The target is an SCP2 domain-containing protein from Moraxellaceae.

Target sequence: MAKFLTQDWFTQVNDLTTKAGDLKLPPVIKNLSINLNVTGADGNVSASFYDGVIHQGAKDGALTTLSLDDETLRKVFLERDMGYAMQAFMEGKIRVEGDMGQLMSIQTATPSAEQTQLFKDILAITEI

Starting minibinder sequence: MSEEERKDSENRRFFLLLRAADGFRGKSREEREAILRRFLRDVRAEHASPEEVRKARAFLQGHID

The two are predicted to dock like this:
Amino acid sequence: MAKFLTQDWFTQVNDLTTKAGDLKLPPVIKNLSINLNVTGADGNVSASFYDGVIHQGAKDGALTTLSLDDETLRKVFLERDMGYAMQAFMEGKIRVEGDMGQLMSIQTATPSAEQTQLFKDILAITEI
Amino acid sequence: MSEEERKDSENRRFFLLLRAADGFRGKSREEREAILRRFLRDVRAEHASPEEVRKARAFLQGHID
């Protein structure tokens, strides 16, 4: 178990991602490049989603940047509470810079069985 | 409606909001008003509560300014 967004968490996510291998993602998903700037009580964390997987740190030249606090990210990512996400967006708690089409592609894409399993494995090692 | 269907509907309503907000970029006031009308029709079809519709309308109206 690793605490969400800590160095240990990112190390375990990377290990799981490597073990998963080919996720069989369509090009539209493989070509996404999204940075996350997460604010929290213990400081800011940078992450990115590119090549269809989560990375620690920002990617140079990402098409989209999301900025949100760690509570909002937990609700959306860990709890998958899309009602909370919608409200947070309307309140300005989720800020989107750049190409919003990147987000809409994630929202509408059907994950592969392999990507779904990777997400389940990530949740299983994630501490509150 | 099952829990899975309810969550899918919530996700589609959020997607509709993101699309509407993005669609405002570079548009005239008339075009933004048309986008808002289409959004409100679509989220109601996706079972948005009256309260959710009111909040989303107010949010998008603030971006027409």

Nothing here is measured in an assay: all structures and effects on binding are computed predictions.

The first variant is F14W/L17I/L18M/F59N. The original binder residues all touch target Phe89, and between them also reach Ala85, Met86, Met90, Met100 and Met104. The prediction flags a possible large loss of affinity. No reliable bound arrangement emerges, so contacts cannot be compared. The hydrophobic fit is probably disrupted, but no single change can be blamed, and the starting design stays.

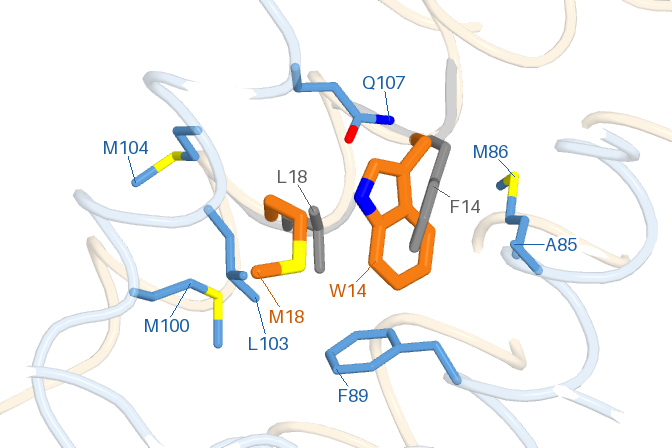
F14W and L18M laid onto the earlier pose near target Met86, Phe89 and Met104, with old side chains gray, new ones orange and target residues blue. Dashes in these pictures mark polar contacts in a single prediction; a bond that most other predictions lack is treated as absent in the text.

D22R replaces an aspartate on the binder's first helix that lies against target Met100 and Met104. With it in place, the binder is predicted to bind better. Arg22 forms a salt bridge with target Asp99 and touches Met100 and Gly101, while binder Leu18 gains target Leu103. Exchanging a negative charge for a positive one near Asp99 is the likely benefit. D22R is carried forward.

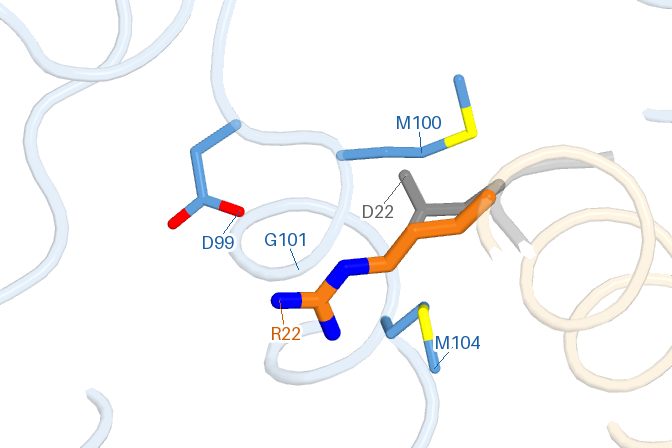
D22R beside target Asp99, Met100, Gly101 and Met104.

R13W changes a first-helix arginine that rests on target Met86. The variant shows far poorer predicted binding. Trp13 still meets Met86, but the Arg22 salt bridge disappears, binder Leu18 loses target Met100, and binder Glu52 loses Met86. The rigid ring may shift the whole binder, and it is not kept.

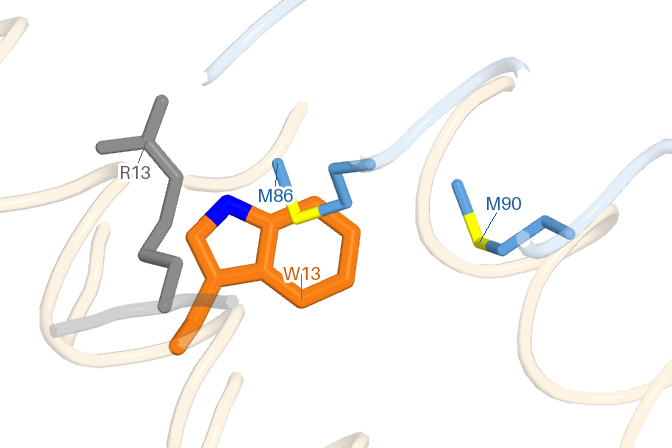
R13W beside target Met86 and Met90.

A21Y/E52Y replaces binder Ala21, which grazes target Phe89 and Met100, and third-helix Glu52, which touches target Met86. In the model, this pair falls far behind the best design so far. The tyrosines contact those same partners, but binder Leu17 loses target Met86 and binder Lys55 loses target Met90. One or both rings may hold their neighbors away from the surface. Neither is kept.

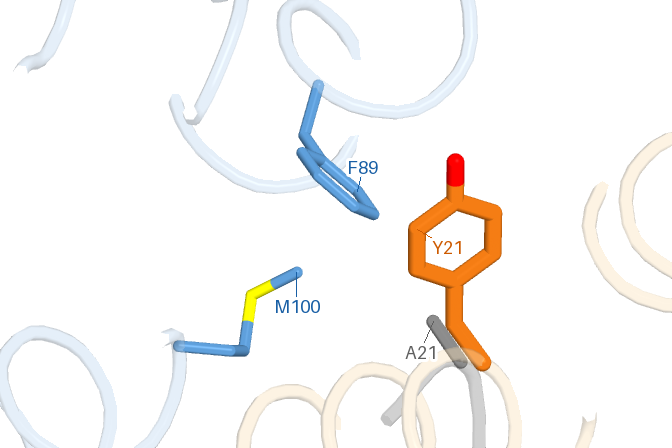
A21Y beside target Phe89 and Met100.

F14D/E52Y again changes Glu52 beside target Met86, along with binder Phe14, which sits among target Ala85, Met86, Phe89 and Gln107. For predicted binding, this looks like a long step backward. The binder cannot be placed reliably, and the variant is dropped. Burying a carboxylate among hydrophobic groups is probably costly, although E52Y may contribute too.

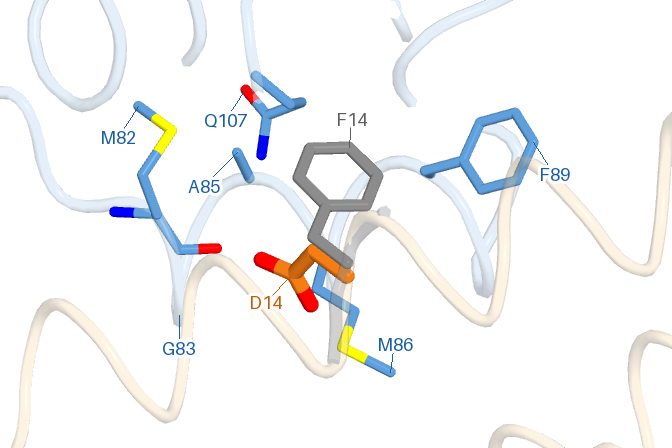
F14D laid onto the earlier pose near target Ala85, Met86, Phe89 and Gln107.

N11L changes a first-helix asparagine lying against target Met82. The model points to a possible loss of affinity. Leu11 keeps that contact, but binder Arg13, Phe15 and Leu18 lose target Met86, Thr108 and Leu103, respectively. Binder Lys7 also approaches the like charge of target Arg80. These shifts seem to outweigh a new contact between binder Glu10 and Met82, and Asn11 stays.

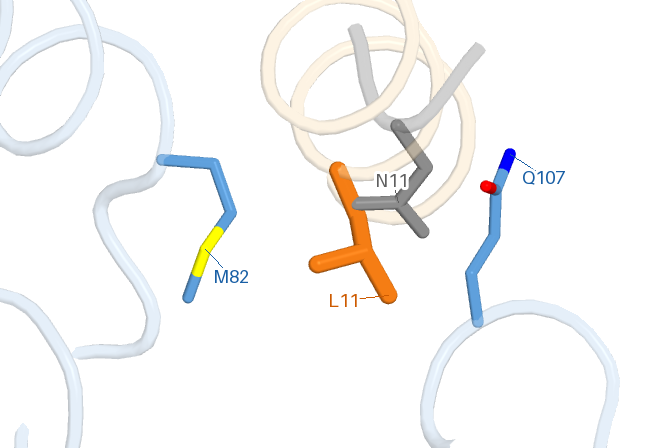
N11L beside target Met82 and Gln107.

R19H replaces a first-helix arginine that leans on target Met104. With this change, the binder is expected to bind worse. His19 still touches Met104, so the contacts do not explain the result, though the loss of length or positive charge may matter. Arg19 stays.

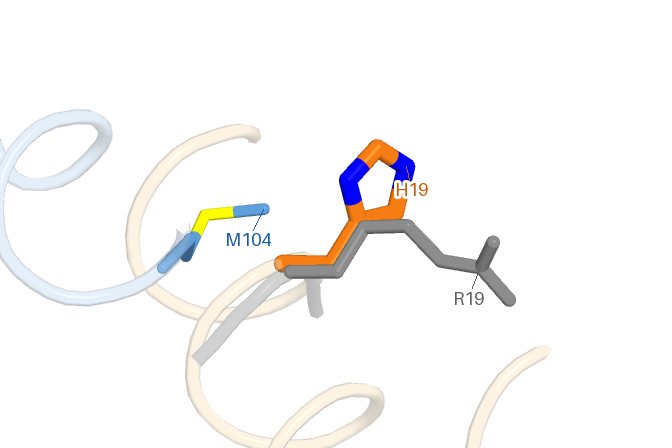
R19H beside target Met104.

R13K/F14Y/F15Y/R19K makes conservative changes along the first helix. Binder Arg13 and Arg19 touch target Met86 and Met104, respectively; Phe14 occupies its site by target Phe89; and Phe15 covers target Met104, Gln107 and Thr108. The variant shows poorer computed binding. The lysines keep their partners, Tyr14 adds target Met82, Tyr15 loses Gln107, and binder Glu52 leaves Met86. Burying the new hydroxyls may carry a cost, but their effect is not isolated. The set is discarded.

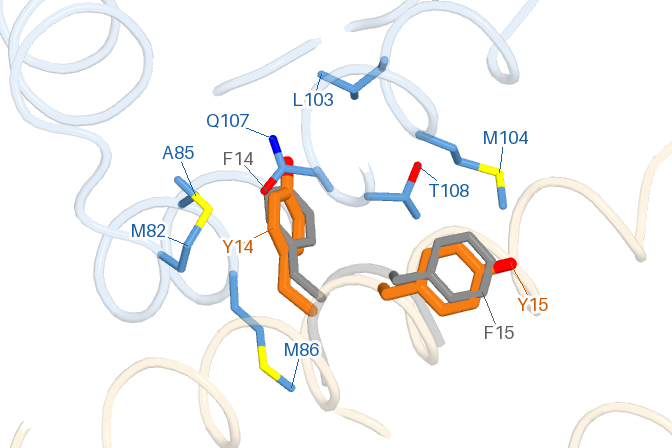
F14Y and F15Y among target Met82, Met86, Met104, Gln107 and Thr108.

F14V/R22N/E52Q/K55E changes the binder's ring beside target Phe89, its salt bridge to Asp99 and its glutamate on Met86. It also replaces binder Lys55, which hydrogen-bonds to target Gln87 and touches Met90. This variant is predicted to underperform the best design so far by a wide margin, and no dependable complex is found. Removing hydrophobic bulk and polar pairings together probably leaves too little to position the binder. None of the changes is kept.

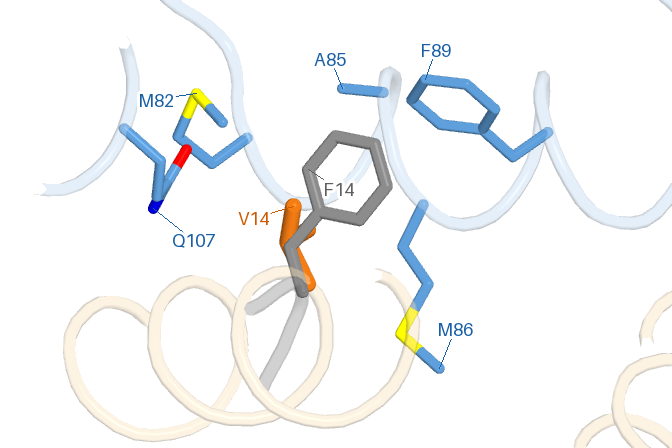
F14V near target Ala85, Met86, Phe89 and Gln107.

N11Q/A21T slightly enlarges binder Asn11, on target Met82, and Ala21, just within reach of target Phe89 and Met100. The pair looks like an improvement in predicted binding. Gln11 keeps Met82 and Thr21 settles against Phe89. Binder Lys7 gains a hydrogen bond to the backbone of target Glu79, binder Phe15 trades target Thr108 for Leu103, and binder Arg13 and Leu18 give up some contact. Modest growth may fit better than the earlier leucine and tyrosine, though neither change can be credited alone. Both are carried forward.

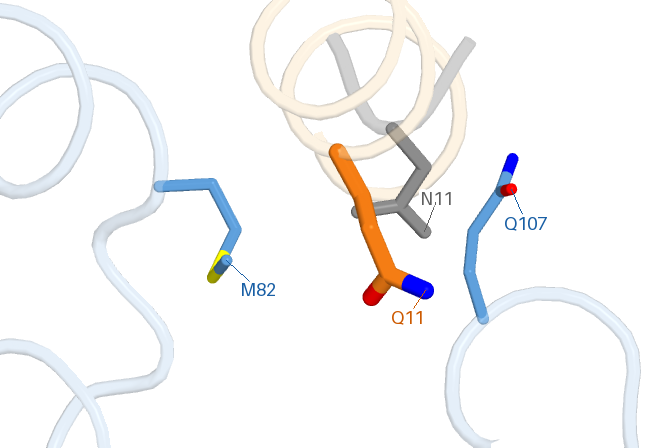
N11Q beside target Met82 and Gln107.

F15H replaces the binder ring that now touches target Leu103, Met104 and Gln107. The prediction suggests little or no effect on affinity. His15 contacts Met104 and Thr108, binder Gln11 gains hydrogen bonds with Gln107, and binder Lys7 loses its bond to Glu79. New polar contacts may offset lost hydrophobic packing. The best design so far is unchanged.

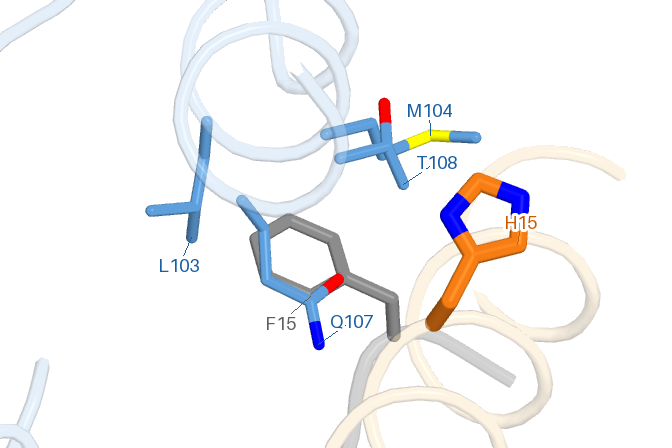
F15H among target Leu103, Met104, Gln107 and Thr108.

R13K/F15H/T21M/V43F combines that same replacement of Phe15 with changes to binder Arg13, which only brushes target Met86, Thr21, which touches target Phe89, and second-helix Val43, which has no consistent partner. With these in place, the binder is predicted to bind better. Lys13 and Phe43 both meet Met86, Met21 rests on Phe89, and His15 touches target Thr108. Binder Gln11 again bonds with target Gln107, and binder Glu10 gains target Gly83, while binder Glu52 leaves Met86. Because F15H alone is about neutral, the gain probably needs the other changes, perhaps through packing around Met86. All four are carried forward.

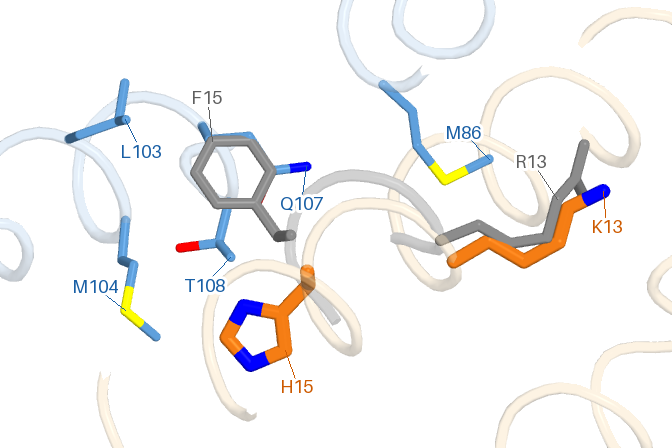
F15H and R13K with target Met86, Met104, Gln107 and Thr108.

E10Q/R22F removes the charges of binder Glu10, on target Met82 and Gly83, and Arg22, which now lies on target Met100 and Met104 without its earlier salt bridge. The variant shows weaker modelled binding. Both new residues retain those partners and Phe22 adds target Leu103, but binder Leu17 loses target Phe89. That loss, or either missing charge, may be responsible. The pair is dropped.

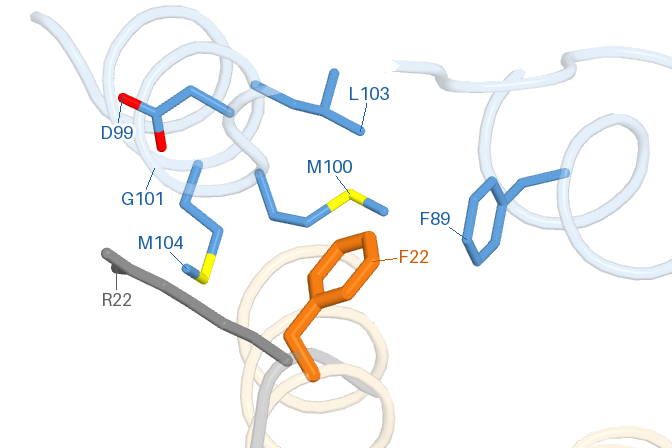
R22F near target Asp99, Met100, Leu103 and Met104.

K13I/R19L puts branched hydrophobic residues where binder Lys13 touches target Met86 and binder Arg19 touches target Met104. In the prediction, the binder trails the best design so far. Both contacts persist and the third helix gains others, although binder Glu10 loses target Met82. The contacts offer no clear explanation; long, charged side chains may simply suit these positions better. Neither change is kept.

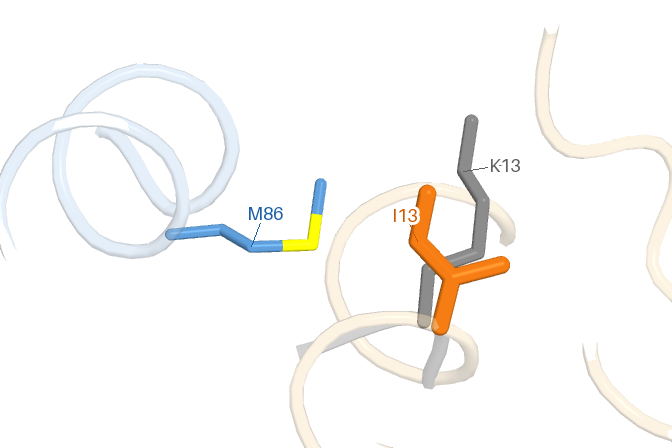
K13I beside target Met86.

H15R/A56F changes binder His15, on target Thr108, and third-helix Ala56, which scarcely reaches target Met90. This looks like a large setback for predicted binding. Arg15 keeps Thr108 and Phe56 contacts target Met86 and Met90. However, binder Glu10 loses target Met82 and Gly83, and binder Gln11 loses its bond to the backbone of target Gln107. The added bulk may pry away the start of the first helix, and the pair is set aside.

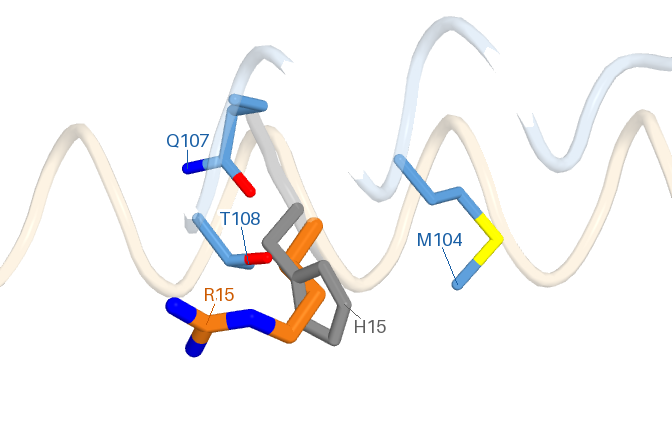
H15R beside target Met104, Gln107 and Thr108.

R19K shortens the binder side chain lying on target Met104 while preserving its charge. The model indicates that affinity may be about unchanged. Lys19 hardly reaches Met104, which, taken with R19H, suggests that charge matters more here than packing. Arg19 is retained.

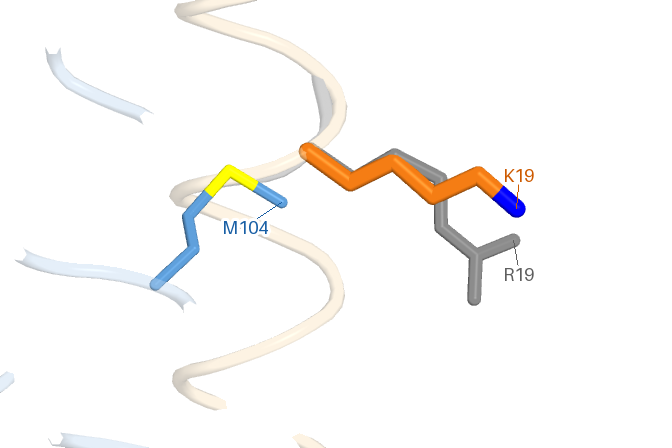
R19K beside target Met104.

The best design overall is N11Q/R13K/F15H/A21M/D22R/V43F. It is predicted to bind far better than the starting design, and its interface is modelled with confidence.

Final sequence: MSEEERKDSEQRKFHLLLRAMRGFRGKSREEREAILRRFLRDFRAEHASPEEVRKARAFLQGHID

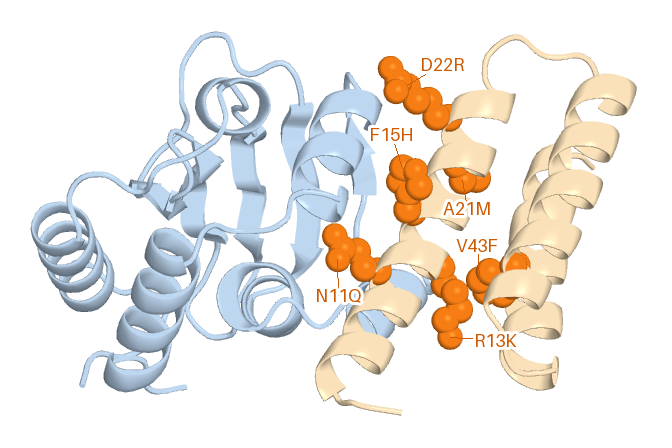
The whole final complex, with the target pale blue, the binder pale orange and side chains that differ from the start as orange spheres.

The predictions favor a binder that covers target Phe89 and the surrounding methionines with hydrophobic side chains. Binder Phe14, Leu17, Leu18 and Phe59 form this core, joined by Met21 on target Phe89 and Phe43 on target Met86. Every variant that replaces Phe14 fares worse, although always alongside other changes.

Around the core, the predictions favor polar side chains. On the binder, these are Glu10 by target Met82 and Gly83, Gln11 bonding to the backbone of target Gln107 and Thr108, and long, positively charged residues at positions 13, 19 and 22. Position 15 accepts phenylalanine or histidine. The clearest changes to avoid are leucine at 11, tryptophan at 13, histidine at 19 and a return to aspartate at 22. Large rings at 21, 52 or 56 are also suspect, on the evidence of combined changes: they touch the target, but contacts are lost elsewhere along the interface.